A lone histidine sits on the helical part of this binding site, with aliphatic residues beside it and loops bearing acidic and hydrophobic side chains nearby. The site belongs to an SRPBCC domain-containing protein from Sphingobacteriaceae, and the binder is a helical miniprotein of 64 residues. All structures, and all judgments of whether a mutation helps or harms binding, come from computation rather than measurement.

Target sequence: MNRKKENFKTTLTLQAEEKKVYDGLTKSISEWWSEMFEGTAEQPGQTFTIRFGSQVFKTMLVEELLSGKKVVWRVIDALIDLPDLANKTEWINTHMIWDISGTANSTVLQLTHVGLNLDMECYHVCVAGWQSFLYSFEKFVTTGLGTPFRLSDTS

Starting binder sequence: MKIEELKKKIKEKMKSGSLKDAIKIAELFIELVEELKENGLEEEIEEYYSLLGRYMRKFLFGFV

This is the structural model for those sequences.
Amino acid sequence: MNRKKENFKTTLTLQAEEKKVYDGLTKSISEWWSEMFEGTAEQPGQTFTIRFGSQVFKTMLVEELLSGKKVVWRVIDALIDLPDLANKTEWINTHMIWDISGTANSTVLQLTHVGLNLDMECYHVCVAGWQSFLYSFEKFVTTGLGTPFRLSDTS
Amino acid sequence: MKIEELKKKIKEKMKSGSLKDAIKIAELFIELVEELKENGLEEEIEEYYSLLGRYMRKFLFGFV
Repeated sequence: MNRKKENFKTTLTLQAEEKKVYDGLTKSISEWWSEMFEGTAEQPGQTFTIRFGSQVFKTMLVEELLSGKKVVWRVIDALIDLPDLANKTEWINTHMIWDISGTANSTVLQLTHVGLNLDMECYHVCVAGWQSFLYSFEKFVTTGLGTPFRLSDTS
Repeated sequence: MKIEELKKKIKEKMKSGSLKDAIKIAELFIELVEELKENGLEEEIEEYYSLLGRYMRKFLFGFV
């Protein structure tokens, strides 16, 4: 049974090199997550913001980078402005730990989203979102073509 | 819950963008993925990730 305090964690095995996976989390975030990308994510201390139209955004501080091995983001600002969602800022102060390992052509990527747990109103929707965009990430690193959010995809 | 029942419930709820329906879709989707894996139907999972992504982009402004 999942406990209320258990953080969302998921593992992908990717037919791609560690460098390609690492670059996806530092240089190429807009290729798999959202084309509405501002900022930089290539050095500790940098910030970047992704948007999903005008009602949803997340701003991350890059806390740690170990080239080809680890990426840590802390959410320093966020808004999920859905009409029926009471707490629209639940992502603030959560953080994502990306751990990368593997061989020349097979990379294991683990995401731990610390603070994303069953206590959060948005938990299930956010987990589904991660599943959808991690599929986009896999397609990007394995084929060169992800499915990031595009403003033209909204109605 | 049978795989077919999960698919049917998901498709019905995907007709609206309400948060309540989106939360239920997410719960059903997680369960469906687990059922598909347990039954050796991993190829169908890709179809449902694509479907969920389109739903989220259209009704939930991408990522929630």

The binder initially lays its second helix against the target's His124, Val125 and Val127, while its third helix runs past the target's Gln131 and Tyr135 toward several loops. Mutations always refer to the binder. Each variant is built on and compared with the current lead, which at first is the starting design.

Ala26Met + Val64Trp enlarges two binder residues: Ala26, which rests against the target's His124 and Val125, and the terminal Val64, which also touches Val125. The predicted effect is negative. No reliable bound arrangement emerges. Crowding near Val125 is plausible, but neither mutation can be singled out.

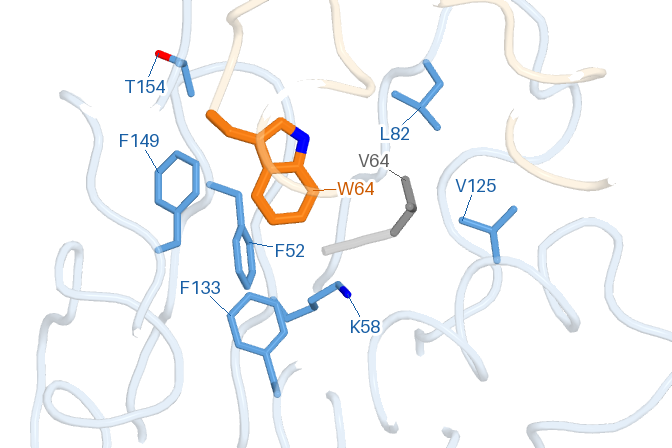
Val64Trp near target Phe52, Leu82 and Val125, with the variant overlaid on the earlier pose; the old side chain is gray, the new one orange and target residues blue. Here and below, any dashes link polar atoms that lie close in one sampled model; the discussion ignores those that don't recur across predictions.

Arg57Glu reverses the charge of a third-helix residue that hydrogen-bonds to the backbone of target Thr147 and contacts target Asp153. It is predicted to be deleterious, and the binder's placement becomes uncertain. Glutamate cannot donate that hydrogen bond and would probably be repelled by the aspartate.

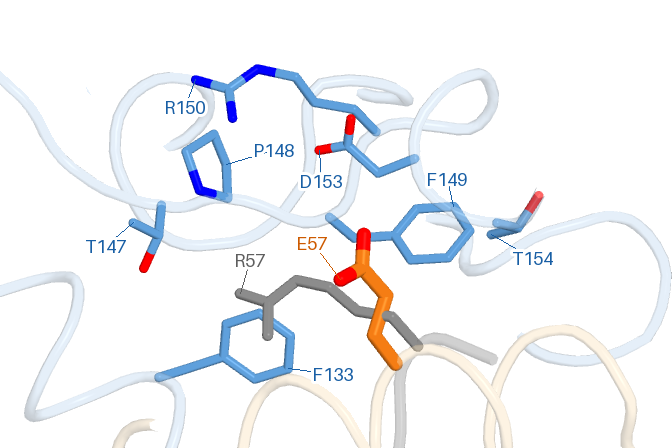
Arg57Glu with target Thr147, Phe149, Arg150 and Asp153.

Ile23Lys + Glu27Lys alters the second helix, where Ile23 touches target Val125 and Glu27 touches target His124. Predicted affinity rises sharply, and this variant becomes the current lead. In a shifted pose, Lys23 forms a salt bridge with target Glu121, hydrogen-bonds to target Asp84 through both backbone and side chain, and lies against the target's Leu85 and Val125. Lys27 stays on His124. Binder Ala22 gains a backbone hydrogen bond to Asp84, although binder Leu19 leaves that loop and binder Glu46 loses a salt bridge to target Lys139. Lysine likely suits this patch because its long stem covers hydrophobic residues while its amine reaches polar partners, though the pair is judged together.

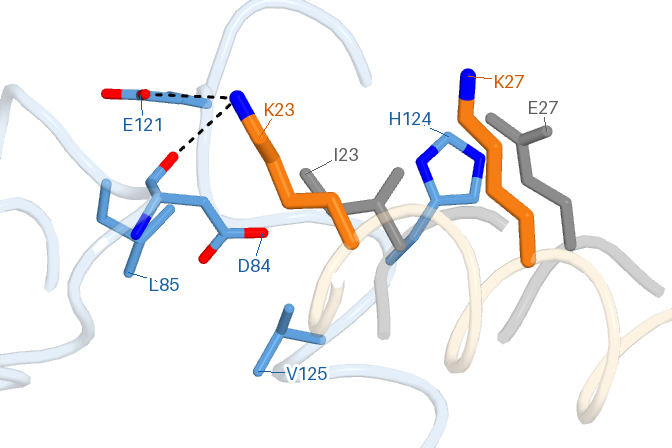
Ile23Lys + Glu27Lys with target Asp84, Leu85, Glu121, His124 and Val125.

Tyr49Arg replaces a third-helix ring lying across the target's Gln131, Ser132 and Tyr135. The change is computed to be unfavorable. Arginine retains only Tyr135, and contacts of binder Ile30, Arg57 and Leu60 lapse as well. A broad ring probably covers this helical surface better than a flexible, charged chain.

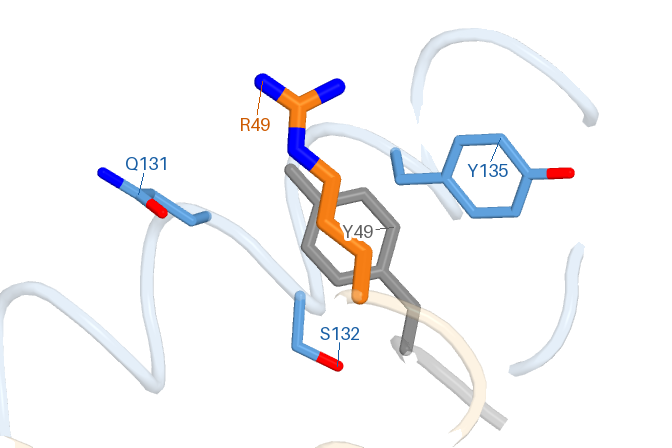
Tyr49Arg with target Gln131, Ser132 and Tyr135.

Ile30Val + Glu46Asp shortens two side chains. Ile30 sits on the target's His124, Val127 and Ala128, and Glu46 hydrogen-bonds to target Tyr135. The variant is expected to be a weaker binder. Val30 keeps the same partners, but Asp46 touches Tyr135 without the hydrogen bond, and the pose moves. Insufficient reach at position 46 may contribute, though its effect is not isolated.

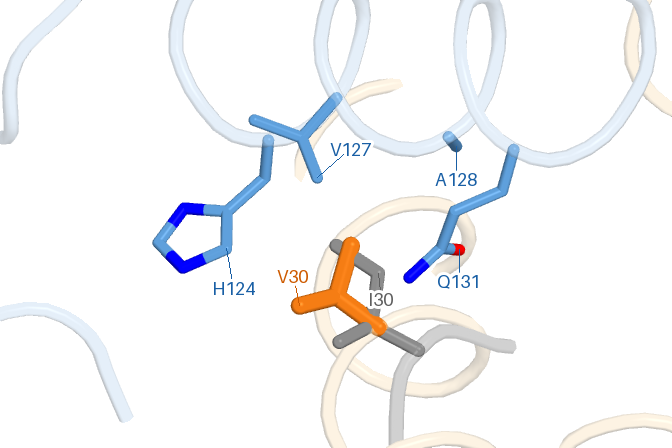
Ile30Val with target His124, Val127, Ala128 and Gln131.

Lys23Tyr + Glu46Lys changes the binder's links to the target's Asp84 and Glu121 at one end of the site and Tyr135 at the other. The predicted effect is strongly negative, with no dependable model of the complex. Losing polar anchors at both ends could account for this.

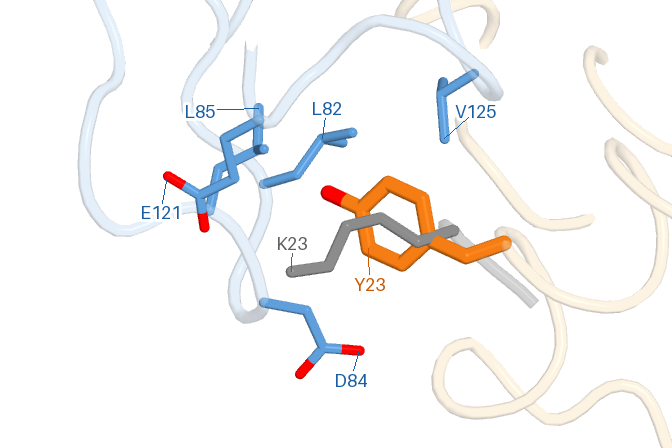
Lys23Tyr with target Asp84, Leu85, Glu121 and Val125.

Leu60Phe acts late in the third helix, where leucine nestles against the target's strand residues Phe52 and Val56. Predicted affinity falls steeply. The new ring meets target Leu82 instead, the binder repositions, and its Ala22 and Lys23 lose their hydrogen bonds to target Asp84. The ring seems to fit the leucine's niche poorly, with consequences across the interface.

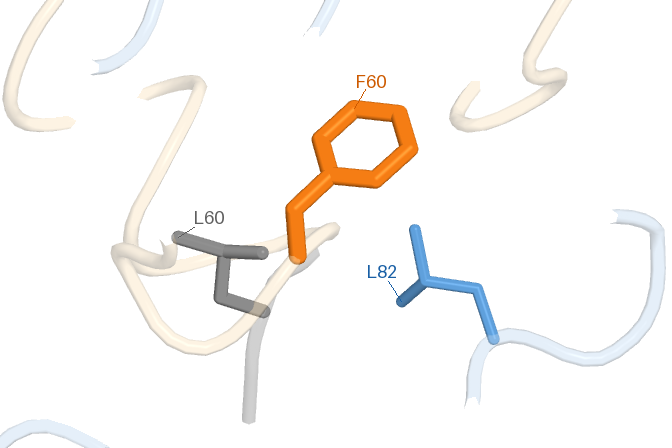
Leu60Phe with target Leu82, the old binder overlaid on the new pose.

Lys23Leu changes only the lysine that engages the target's Asp84, Leu85, Glu121 and Val125. It is predicted to be highly deleterious. Leucine preserves the hydrophobic contacts and the hydrogen bond from its own backbone, but loses the Glu121 salt bridge and the side-chain bond to the Asp84 backbone. Binder Arg57 also trades a hydrogen bond for a salt bridge. The comparison suggests that the charged amine supplies much of the value of Lys23.

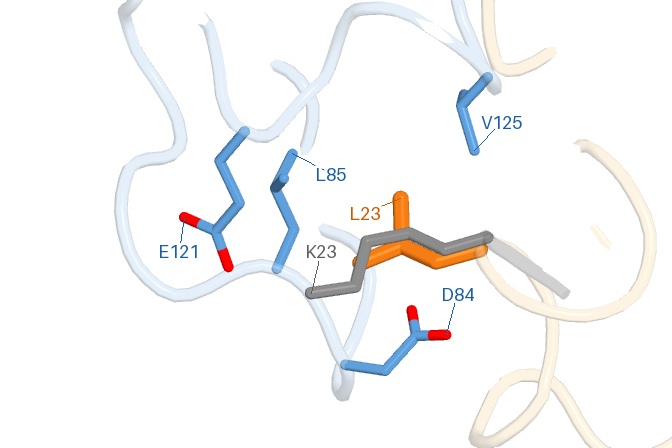
Lys23Leu with target Asp84, Leu85, Glu121 and Val125.

Lys27Gln + Arg57Tyr replaces the lysine on target His124 and the arginine that now lies on target Phe149 and hydrogen-bonds to the backbone of target Arg150. The pair is computed to be unfavorable. Gln27 and Tyr57 keep the respective packing contacts, but the hydrogen bond disappears. Together with Arg57Glu, this suggests that the target loop prefers a long, positively charged donor, although Gln27 may share responsibility.

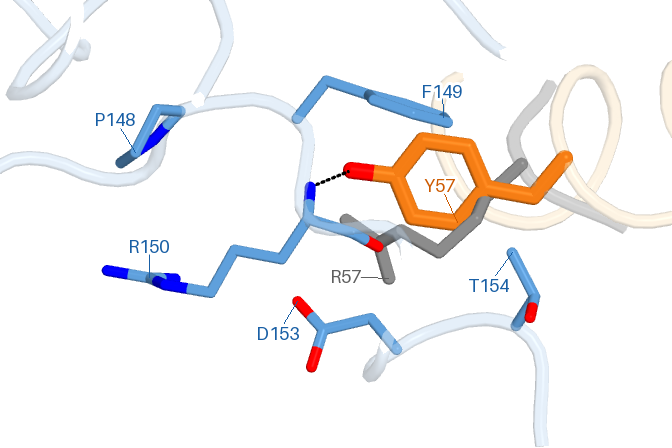
Arg57Tyr with target Phe149, Arg150 and Asp153.

Ala26Tyr + Val64Ser revisits the alanine against the target's His124 and Val125, along with a terminal valine that now has no stable partner. The variant is expected to be a much weaker binder, and its position on the target is unresolved. As with methionine, a bulky residue at position 26 may hold the helices apart, but both tests also change position 64.

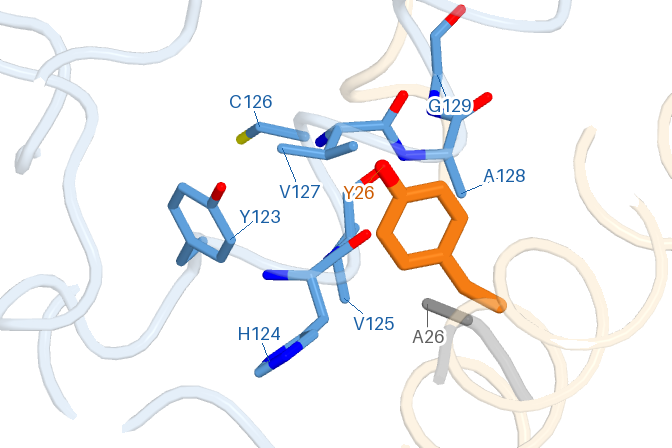
Ala26Tyr with target His124, Val125 and Ala128, the variant overlaid on the earlier pose.

Lys23His + Lys27Leu exchanges both introduced lysines, the first bonded to the target's Asp84 and Glu121 and the second resting on target His124. Predicted affinity falls. Both new residues contact His124 in a displaced pose, and binder Leu19 takes over the contacts with target Asp84 and Leu85. Histidine, shorter and mostly uncharged, apparently cannot reproduce the lysine's bonds, and Leu19 may partly compensate.

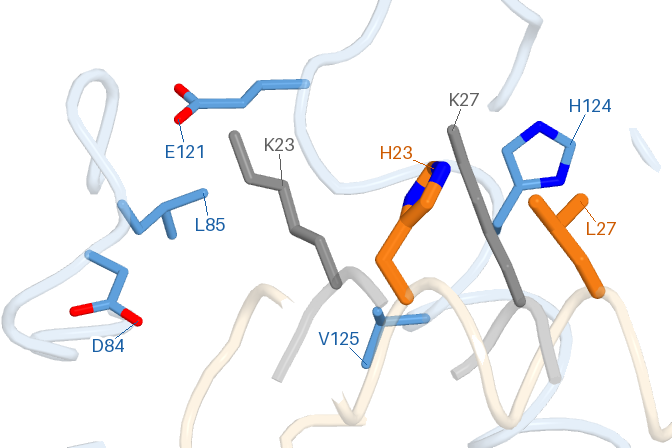
Lys23His + Lys27Leu with target Asp84, Leu85, Glu121, His124 and Val125.

Lys23Tyr + Ile30Leu combines a change at the lysine paired with target Glu121 and one at the isoleucine on the target's His124, Val127 and Ala128. It is computed to be very unfavorable, and no convincing binding mode is found. Loss of the lysine is a likely cause given Lys23Leu, while the contribution of Leu30 is unknown.

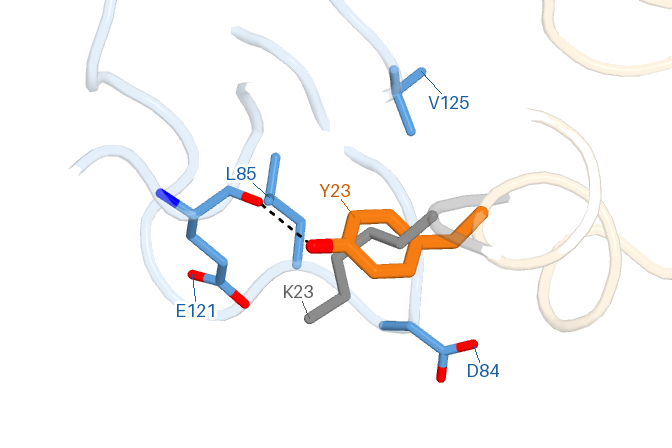
Lys23Tyr with target Asp84, Leu85, Glu121 and Val125.

Phe29Leu + Met56Phe replaces a second-helix ring touching target Ala128 and a third-helix methionine that has no persistent target contact in the current lead. The predicted effect is positive, and both mutations are carried forward. Leu29 only grazes Ala128, whereas binder Phe56 reaches target Leu82; binder Phe61 loses contact with target Leu151. The added hydrophobic contact may outweigh these losses, but the two mutations are not tested apart.

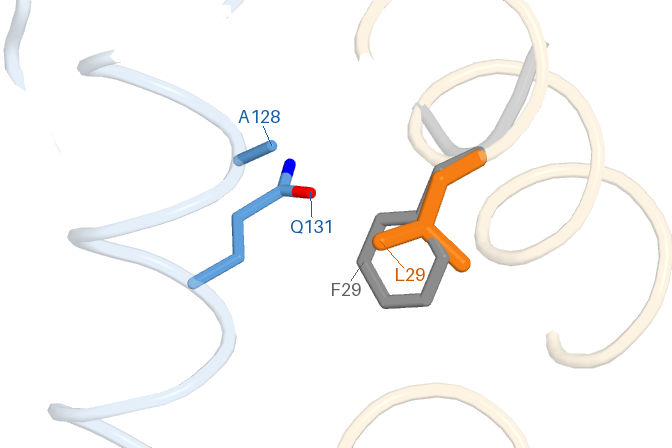
Phe29Leu with target Ala128 and Gln131.

Phe61Leu trims a residue near the end of the third helix that touches the target's Gly53 and Phe149. It is predicted to be beneficial and joins the current lead. Leucine keeps Phe149 and picks up target Leu151, even as a backbone hydrogen bond between binder Leu60 and target Ser54 is lost. The smaller, branched side chain probably fits this hydrophobic loop surface more comfortably.

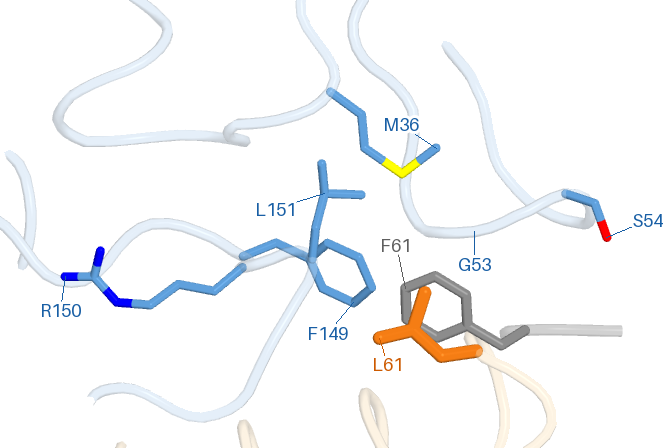
Phe61Leu with target Gly53, Phe149 and Leu151.

Phe59Val alters a third-helix residue that only brushes target Gln55. Predicted affinity drops markedly, and the complex cannot be modelled with confidence. Target contacts do not explain this; the ring may support the binder's own fold, and valine is also a poorer helix former.

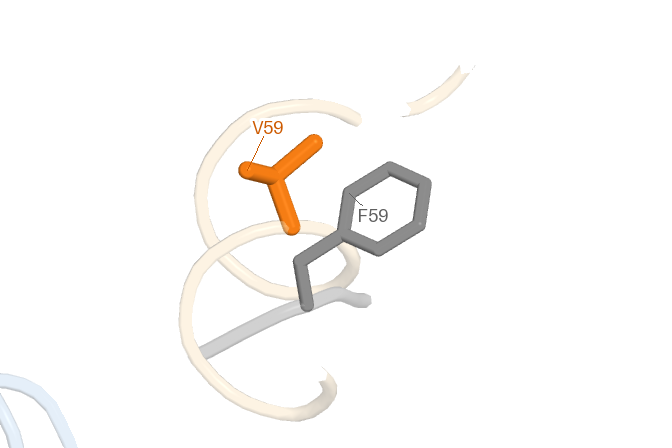
Phe59Val with the variant overlaid on the earlier pose and no target residue close enough to be drawn.

Leu60Ile rearranges the side chain that now contacts the target's Phe52, Val56 and Phe149. The predicted effect is negative. Isoleucine keeps the aromatic partners but misses Val56, and binder Leu61 slips off target Leu151. With Leu60Phe, this points to a niche that selects for shape as well as hydrophobicity.

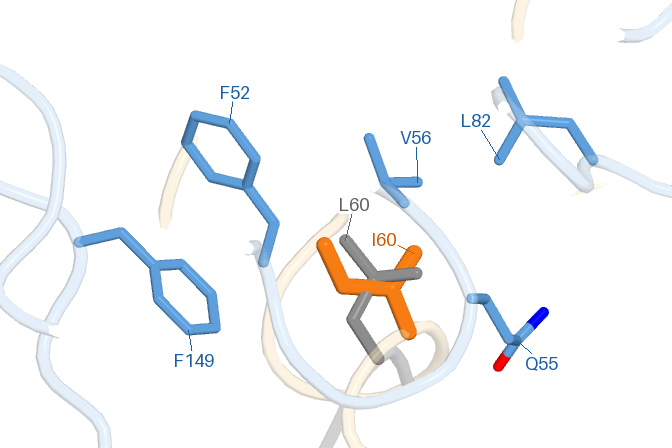
Leu60Ile with target Phe52, Val56 and Phe149.

Leu60Ile + Val64Asn makes the same change in that niche and also replaces the terminal valine, which lacks a steady partner. This variant is expected to be a weaker binder. Ile60 merely skims the target, binder Leu61 loses target Phe149, and Asn64 finds no lasting contact. The isoleucine could account for the result, with no sign of rescue by asparagine.

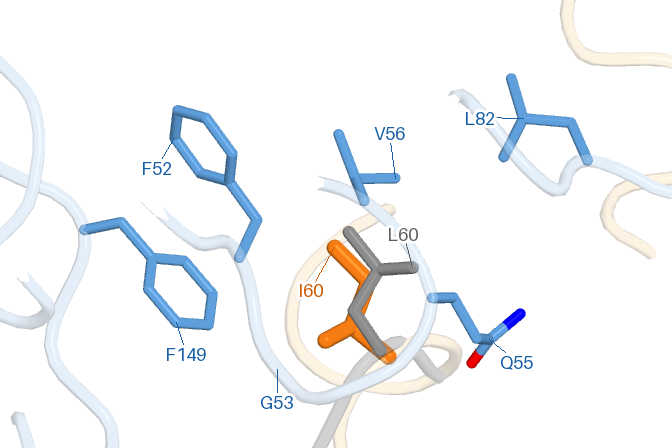
Leu60Ile with target Phe52, Gly53, Gln55 and Phe149.

Met14Gln + Leu52Phe changes residues in the first and third helices, neither in steady contact with the target. It is predicted to be strongly deleterious. Gln14 remains unengaged, while the binder's new Phe52 meets the target's Ala128 and Gly129. These contacts do not explain the loss, which might reflect crowding by the ring or disturbed packing within the binder.

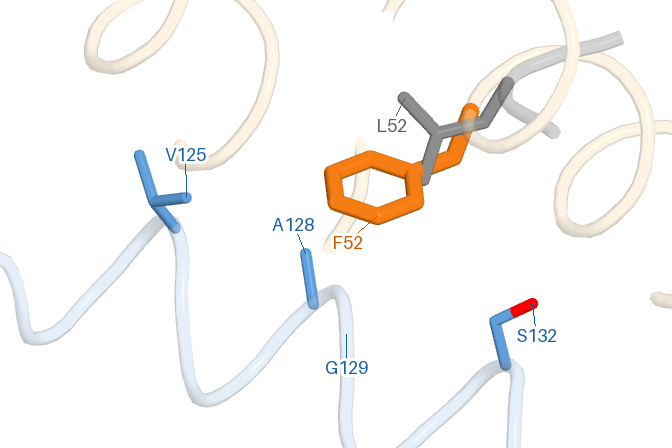
Leu52Phe with target Val125, Ala128, Gly129 and Ser132.

The best design overall carries Ile23Lys + Glu27Lys + Phe29Leu + Met56Phe + Phe61Leu. Its interface is modelled with confidence, and it is expected to be a much stronger binder than the starting design.

Final binder sequence: MKIEELKKKIKEKMKSGSLKDAKKIAKLLIELVEELKENGLEEEIEEYYSLLGRYFRKFLLGFV

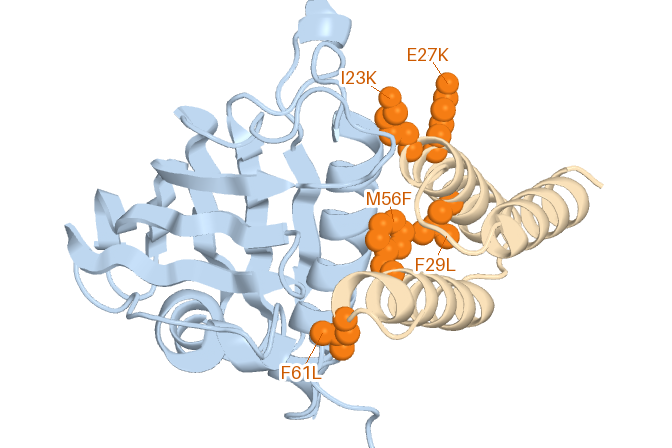
The whole final complex, with the target pale blue, the binder pale orange and side chains that differ from the start as orange spheres.

For this target, the predictions favor a binder with polar anchors around a closely fitted hydrophobic surface. The clearest preference is lysine at binder position 23, pairing with target Glu121 and bonding to the Asp84 backbone. Arginine is favored at binder position 57, beside the target's Arg150 backbone and Asp153, and tyrosine at 49, across the target's Gln131, Ser132 and Tyr135. Leucine suits binder position 60, against the target's Phe52, Val56 and Phe149, and position 61, against Phe149 and Leu151. Paired mutations give more tentative support to the binder's small Ala26, Lys27 and Ile30 along the target's His124 helix, Glu46 reaching target Tyr135, and Phe56 on target Leu82 in combination with Leu29.

The predictions argue against removing the positive charge at binder positions 23 or 57, placing an aromatic or β-branched residue at 60 and, less certainly, adding bulk at 26 or 52. They also favor keeping binder Phe59, which shows that a residue with little target contact is not necessarily free to change.